The target is an HTH gntR-type domain-containing protein from unclassified Roseburia.

Target sequence: MIQLNYKEARPLYEQIKESIRKMVISNAFLADEKLPSVREMASQLAVNPNAIERAYQELEQDGYVYRRKDEGTFVAKENRVNEMRRRELMQKFDLVVRELSELSVSSNELAERVEVITKGDKTF

Starting binder sequence: MSEDEIAAELYKEVEEKLKRLKEFSEEELKELAELSKRLTEFYLTRDSFKAHDNALTLDIATTMIKKRIAKKREERRRSGGGGGSSN

The predicted pose of the binder on its target:
């Protein structure tokens, strides 16, 4: 049984949504894998089903899951998951590049590093 | 190494194994579910939002592992149940 602290930084449904989203993006949940039903998840977490339903609804709106009639909720298909993973990685890349620029790494240095990494190990 | 540092290493182990659930035997899945459950219980003893986020995430993971165990049991029943079943 989860006993919450006096104050929570975020609504419960948002915490659930974020946890599932991260698992989808990291491949902890596989493409097309069936999620627990709202009832099953609420029972396991000992939380109000409304929080699960809202989390699933928002995950569907954002494209991380999809629903099949009479079969439940599933992680998005592989091409969709890969698209979302690429987007998240590019956002992290932008943040890292911005910090490197503040440390005086030039765009030419960044470009050369990208070229080395993406070409693999071909040096002699 | 502190209890928090040990738990963090085990959390990473759970995360890596979750990526390979379909590769695991039923017994390996049971061991992973038990680890995940123990980590959930540990994080619930901590007084921080991050620890409770970890507990929530692990609780969700345990649910997924249990569904995978049930799926493996069903797969074993169908393939071992006499072959050629038309159900």
């Amino acid at each position: 049984m989860i006993q919450l602290n006096y104050k929570e930084a975020r609504p419960l449904y948002e915490q659930i949504k974020e946890s599932i989203r991260k698992m989808v993006i990291s491949n902890a949940f596989l493409a097309d894998e069936k999620l627990p039903s709202v009832r099953e998840m609420a029972s396991q977490l000992a939380v109000n089903p409304n929080a699960i339903e809202r989390a699933y609804q928002e995950l569907e709106q954002d494209g991380y899951v999809y629903r099949r009639k009479d079969e439940g909720t599933f992680v998005a298909k592989e091409n969709r998951v890969n698209e979302m993973r690429r987007r998240e990685l590019m956002q992290k890349f932008d943040l890292v590049v911005r910090e490197l620029s503040e440390l005086s790494v030039s765009s030419n240095e960044l470009a050369e590093r990208v070229e080395v990494i993406t070409k693999g190990d071909k040096t002699f | 190494m502190s209890e928090d540092e040990i738990a963090a290493e085990l959390y990473k182990e759970v995360e890596e194994k979750l990526k390979r659930l379909k590769e695991f035997s039923e017994e390996e899945l049971k061991e992973l579910a038990e680890l995940s459950k123990r980590l959930t219980e540990f994080y619930l003893t901590r007084d921080s939002f991050k620890a409770h986020d970890n507990a929530l995430t692990l609780d969700i993971a345990t649910t997924m592992i249990k569904k995978r165990i049930a799926k493996k049991r069903e797969e074993r029943r169908r393939s071992g149940g006499g072959g050629g079943s038309s159900n």

All structures and binding effects described here are computed rather than measured, and they may be mistaken.

The first mutant is K19Q/H52Y. Binder K19, in helix 1, rests against target N27, while H52, in helix 3, only grazes target N5. As a result of the two swaps, predicted affinity holds, and the starting design remains the running best. Q19 lies against target S26, Y52 brushes N5 and K7, and binder L56 and M64 lose target L45 and L35, respectively. Both swapped positions seem peripheral.

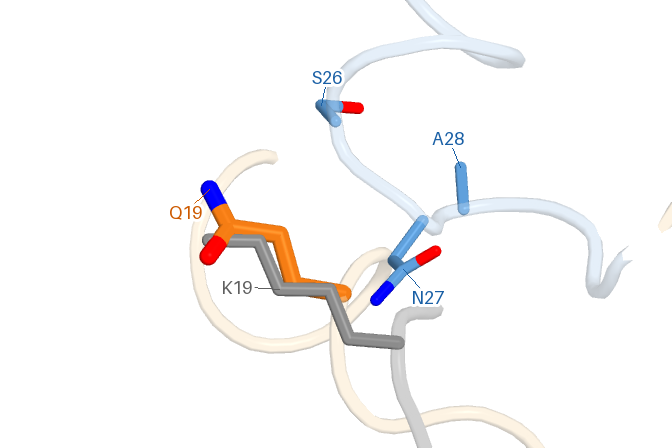
K19Q beside target S26, N27 and A28, with the old side chain in gray, the new one in orange and target residues in blue. These views use one predicted model apiece and draw its polar contacts as dashes; some don't hold up in repeat predictions, and the text doesn't count them.

K19L replaces the same lysine, next to target N27, with a hydrophobic residue. The swap appears neutral in the model and is not kept. Like glutamine, leucine settles against target S26, which suggests that a positive charge is dispensable here.

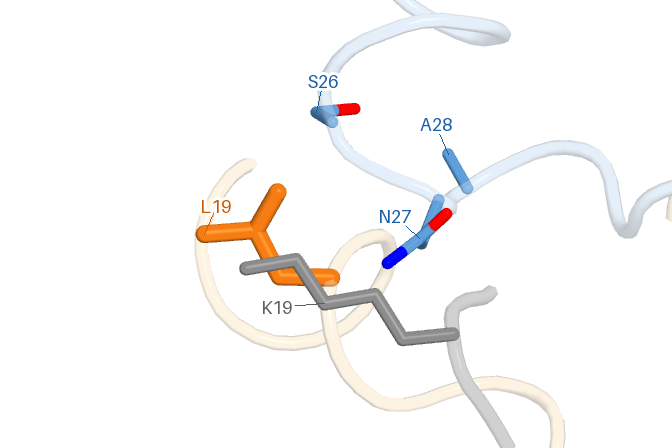
K19L with target S26, N27 and A28.

L56V/I60L alters two helix 3 residues. Binder L56 contacts target Q15, I16 and L45, and I60 sits among target I20, M23, F29, M41 and L45. The predicted effect on affinity is detrimental. V56 only skims Q15, I16 and S19, while L60 meets S19, M41 and L45 but misses I20, M23 and F29. Binder T63 also loses target M41, and D53 nears the like-charged target E8. The pair probably fills this hydrophobic surface less well, though neither swap can be blamed individually.

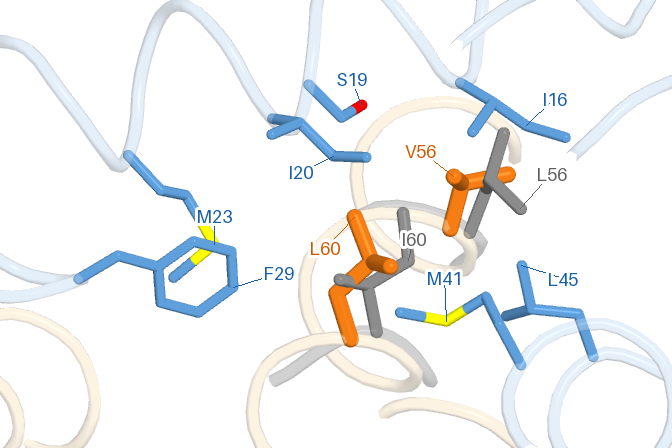
L56V/I60L among target I16, S19, I20, M23, F29, M41 and L45.

L18K introduces a charge into helix 1, where the leucine leans on target A28. In the prediction, this is a severe downgrade to binding. The mutant cannot be placed reliably on the target, so its contacts are unknown. Lysine may be a poor substitute in a nonpolar contact, or the leucine may help hold the binder's helices together.

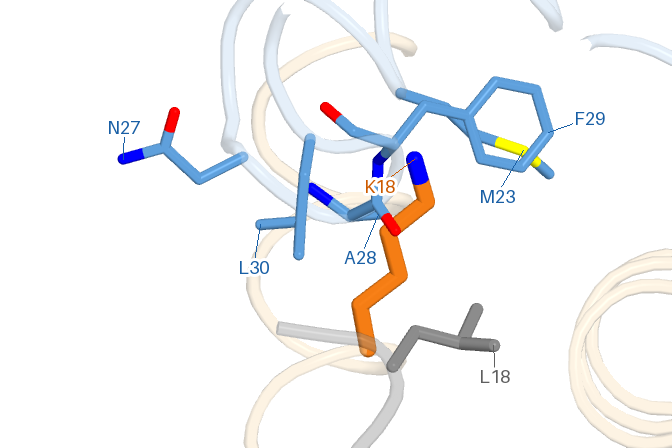
L18K laid onto the earlier design's pose, near target M23, N27, A28, F29 and L30.

H52Q/I60R changes both the histidine that grazes target N5 and the isoleucine surrounded by target I20, M23, F29, M41 and L45. The modelled interface is far weaker than that of the running best, and no dependable pose emerges. Burying an arginine among hydrophobic side chains is the more plausible cause, although the two swaps are not tested separately.

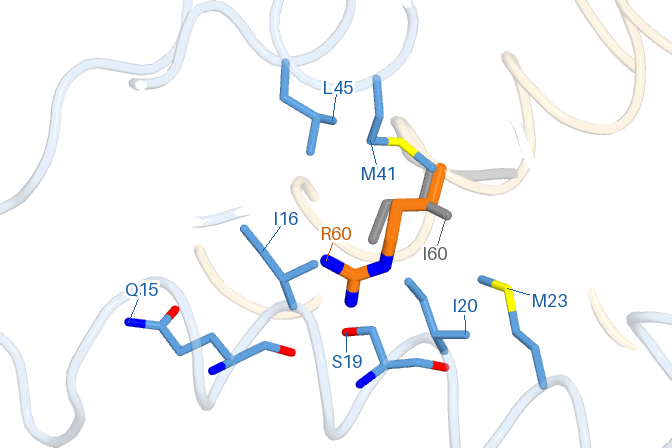
I60R laid onto the earlier design's pose, among target I16, I20, M23, M41 and L45.

M64R replaces a helix 3 methionine that lies across target F29, E33, L35 and P36. This mutant is likely a poorer binder than the running best. Its placement is uncertain, so there is no evidence that arginine pairs with E33. In this sequence context, the methionine's nonpolar packing may be hard to give up.

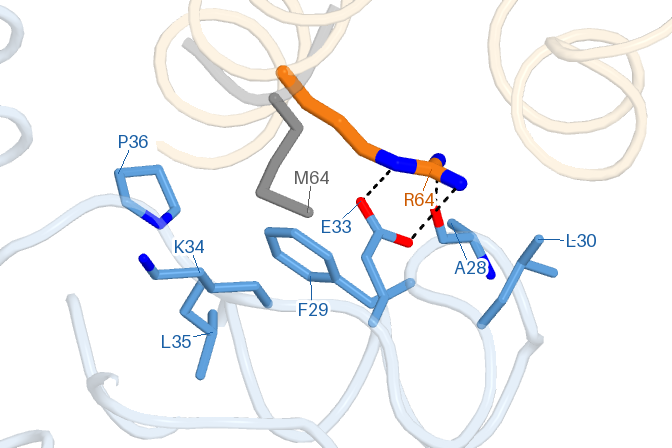
M64R with target F29, E33, L35 and P36.

A61N enlarges a helix 3 alanine that has only a glancing contact with target M23. With this swap, predicted affinity falls sharply, and the model finds no convincing pose. So faint a contact does not explain the loss. Space may be tight here, and asparagine also favors helices much less than alanine does.

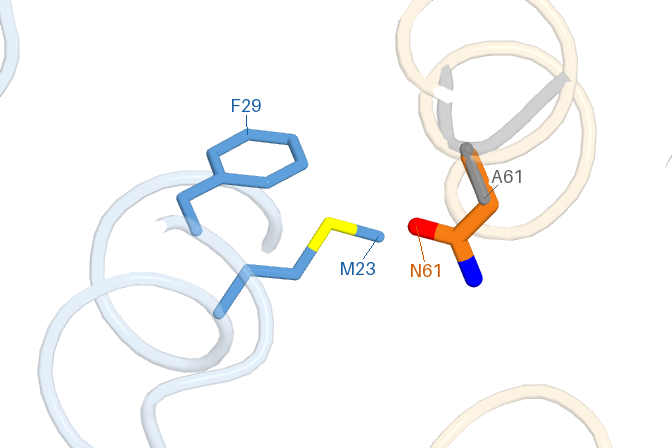
A61N laid onto the earlier design's pose, beside target M23 and F29.

M64E puts an acid in place of the methionine that covers target F29, E33, L35 and P36. The swap seems to hurt modelled binding badly, leaving the pose unresolved. Glutamate would bring a negative charge close to E33 while offering little to the nonpolar residues around it.

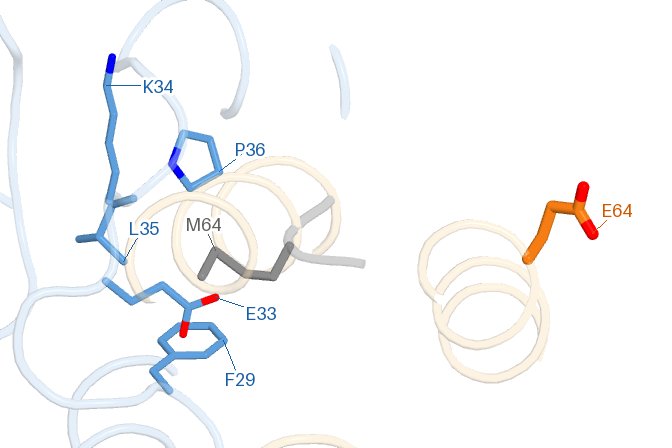
M64E laid onto the earlier design's pose, with target F29, E33, K34, L35 and P36.

F49I exchanges an aromatic ring in helix 3, which rests on target K7, E8 and A9, for a branched aliphatic side chain. The predicted effect on affinity is beneficial, and the mutant becomes the running best. I49 retains only K7, so added contact does not account for the gain. The smaller residue may simply be easier to accommodate against this target loop.

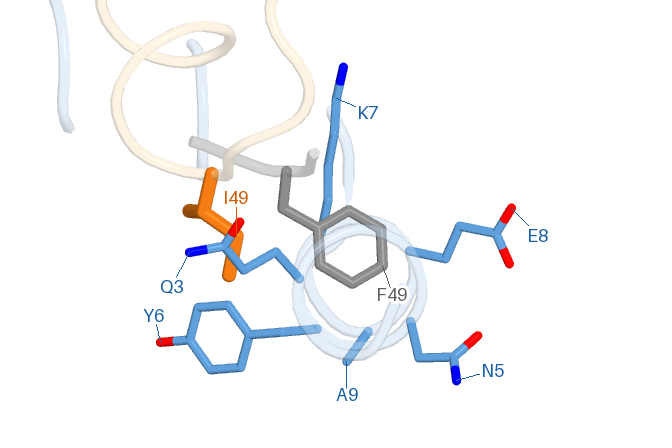
F49I beside target K7, E8 and A9.

K19W, made on the F49I background, places a bulky ring where the binder's lysine meets target N27. The calculation treats it as a major downgrade to binding. W19 reaches target I25, S26, R85, E88 and K92, and binder I49 and I60 pick up N5 and M23, respectively. However, binder L18 loses target A28, T57 loses M23 and I60 loses F29. Since glutamine and leucine are tolerated, the ring's size probably pulls the binder out of its preferred position.

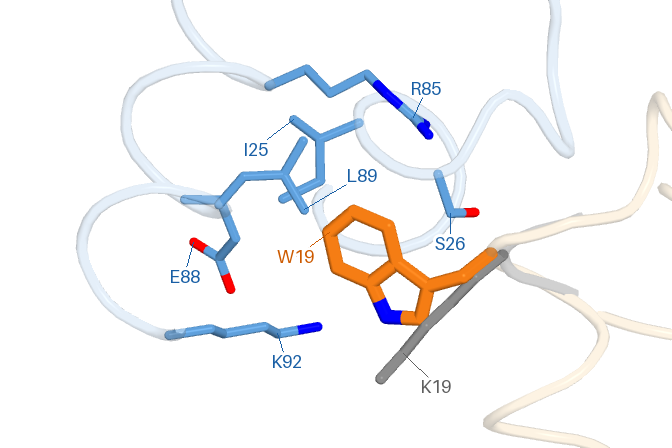
K19W with the old binder laid onto the new pose, near target I25, S26, R85, E88 and K92.

M64K substitutes lysine for the methionine, which in the running best contacts target F29, L35 and P36. The predicted interface is much poorer, and no trustworthy pose is obtained. As with arginine and glutamate, a charge at position 64 seems unable to replace the lost packing when it is the only change.

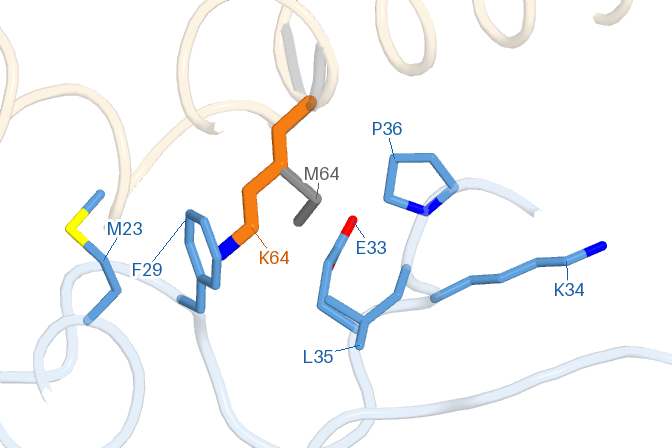
M64K laid onto the earlier design's pose, with target F29, E33, L35 and P36.

T63F enlarges a helix 3 threonine that nestles against target P36, M41 and Q44. The mutant is expected to bind less well than the running best. F63 keeps all three partners and adds E40, and binder L56 gains target S19. Yet binder I60 loses target I20, K67 loses L35, and the hydrogen bond from binder K66 to Q44 disappears. The ring appears too large to fit without disturbing its neighbors.

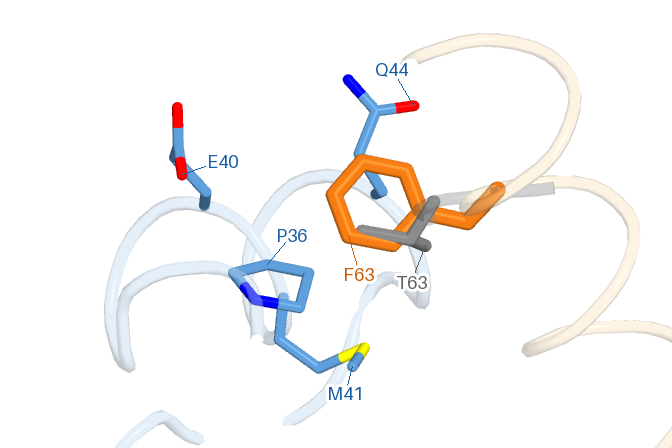
T63F against target P36, E40, M41 and Q44.

D53L removes the helix 3 aspartate that forms a salt bridge with target R10. As a result, computed affinity drops steeply, and the binder has no well-defined pose. Leucine cannot balance the arginine's charge, so the loss suggests that this ion pair anchors the interface.

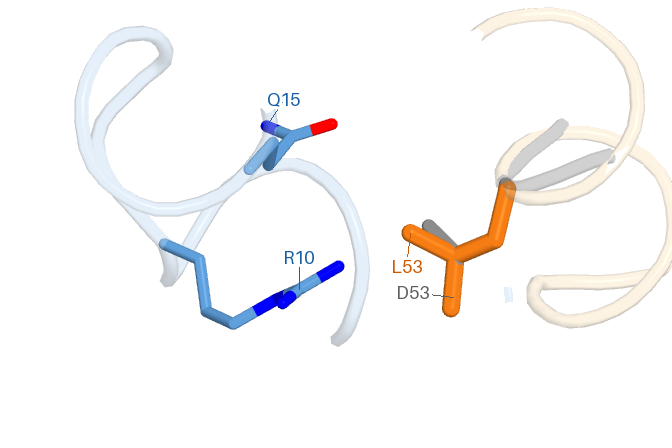
D53L laid onto the earlier design's pose, near target R10 and Q15.

K67M neutralizes a helix 3 lysine that contacts target K34, L35 and P36, pairing with target E40 but also lying near the positive charge of K34. The swap seems to help predicted binding and joins F49I in the running best. M67 keeps the packing on K34, L35 and P36 without either charge interaction. Relief from repulsion, together with a more hydrophobic contact, apparently outweighs the lost salt bridge.

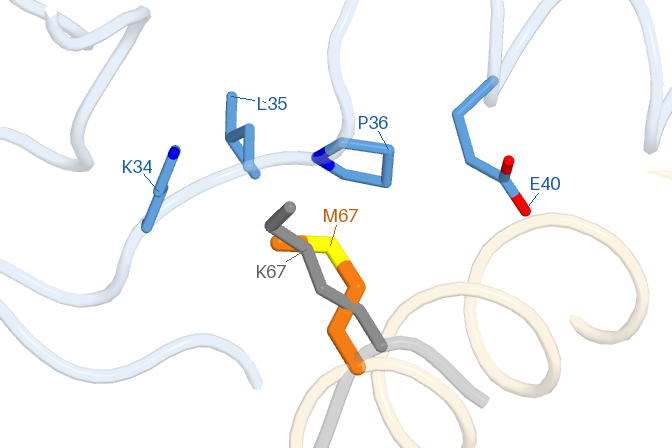
K67M with target K34, L35, P36 and E40.

D47F changes a binder loop residue that only brushes target Q3. No effect on affinity is expected, and the swap is not carried forward. F47 finds no lasting partner on the target, so its added hydrophobic surface presumably goes unused.

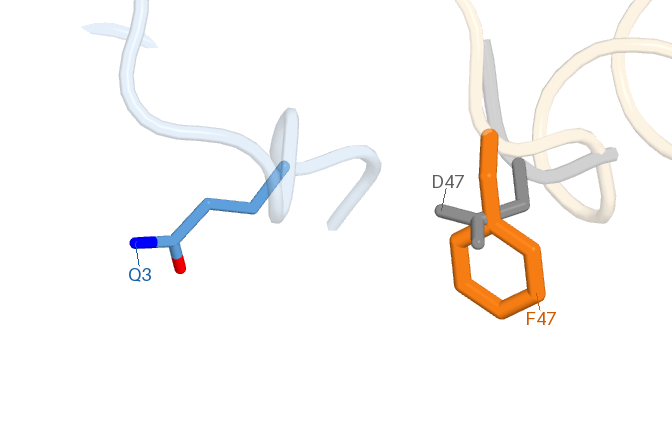
D47F near target Q3.

T63V/M64K alters adjacent helix 3 residues in the binder carrying F49I/K67M. T63 contacts target P36, M41 and Q44, and M64 contacts F29, E33, L35 and P36. The pair is a predicted upgrade to binding and becomes the running best. V63 keeps the threonine's partners, while K64 lies against F29 and E33, forms a salt bridge with E33 and donates a hydrogen bond to the backbone of target A28. Binder L56 trades target L45 for S19, I60 trades I20 for M23, and M67 loses K34.

The contrast with M64K alone shows that context matters. Valine, similar in size to threonine but nonpolar, may compensate for lost packing, and the earlier removal of binder K67 may make a nearby positive charge easier to accept. These explanations cannot be separated, and neither swap earns the credit by itself.

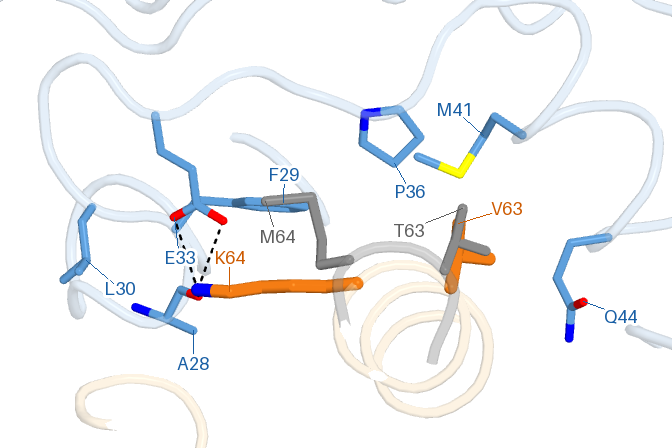
T63V/M64K with target A28, F29, E33, P36, M41 and Q44.

E41A shortens a glutamate in binder helix 2 that has no persistent contact with the target. The modelled interface is about equal to that of the running best, and the swap is not kept. A41 likewise makes no stable contact, as expected for a position away from the interface.

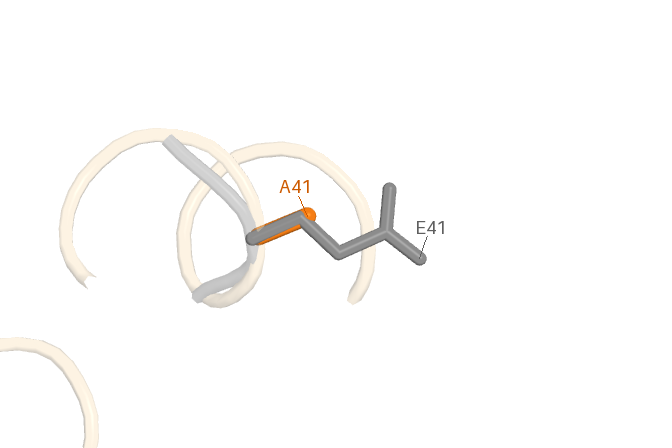
E41A, with no target residue close enough to be drawn.

The best design overall is F49I/T63V/M64K/K67M. It has a confidently modelled interface and is predicted to bind far better than the starting design.

Final binder sequence: MSEDEIAAELYKEVEEKLKRLKEFSEEELKELAELSKRLTEFYLTRDSIKAHDNALTLDIATVKIKMRIAKKREERRRSGGGGGSSN

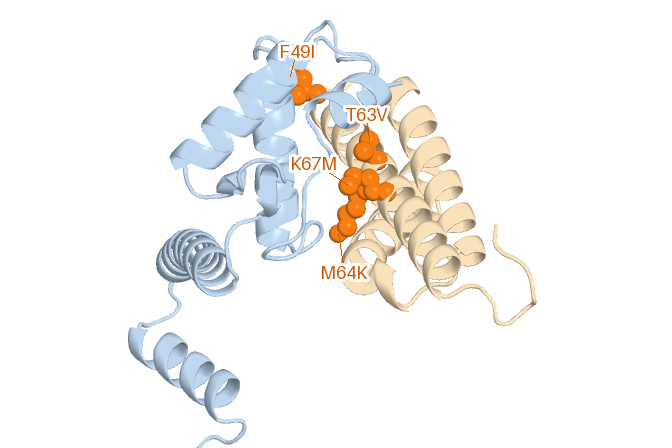
The whole final complex, with the target in pale blue, the binder in pale orange and the side chains that differ from the start as orange spheres.

The predictions favor a binder whose helix 3 lays well-fitted nonpolar side chains along this target. Binder L56 covers target Q15, I16 and S19, while I60 fills the patch formed by M23, F29, M41 and L45. A compact residue at 63 suits target P36, M41 and Q44, and methionine at 67 is preferred to lysine beside the target's K34–P36 loop. Isoleucine is preferred to phenylalanine at 49, and both L18, against target A28, and the small A61 are best retained.

Around this core, the predictions favor an acid at binder position 53 for target R10. Hydrogen bonds from binder T57 to target S19 and from binder K66 to target Q44 persist, although neither position is tested directly. Lysine at 64 can engage target E33 and the A28 backbone, but is favored only alongside V63 and M67; otherwise methionine is the safer choice. Binder positions 41 and 47 tolerate the swaps tried, and 19 accepts medium-sized residues. The changes to avoid are bulky rings at 19 and 63, lysine at 18, asparagine at 61, an acid at 64, loss of the charge at 53 and, probably, a buried charge at 60.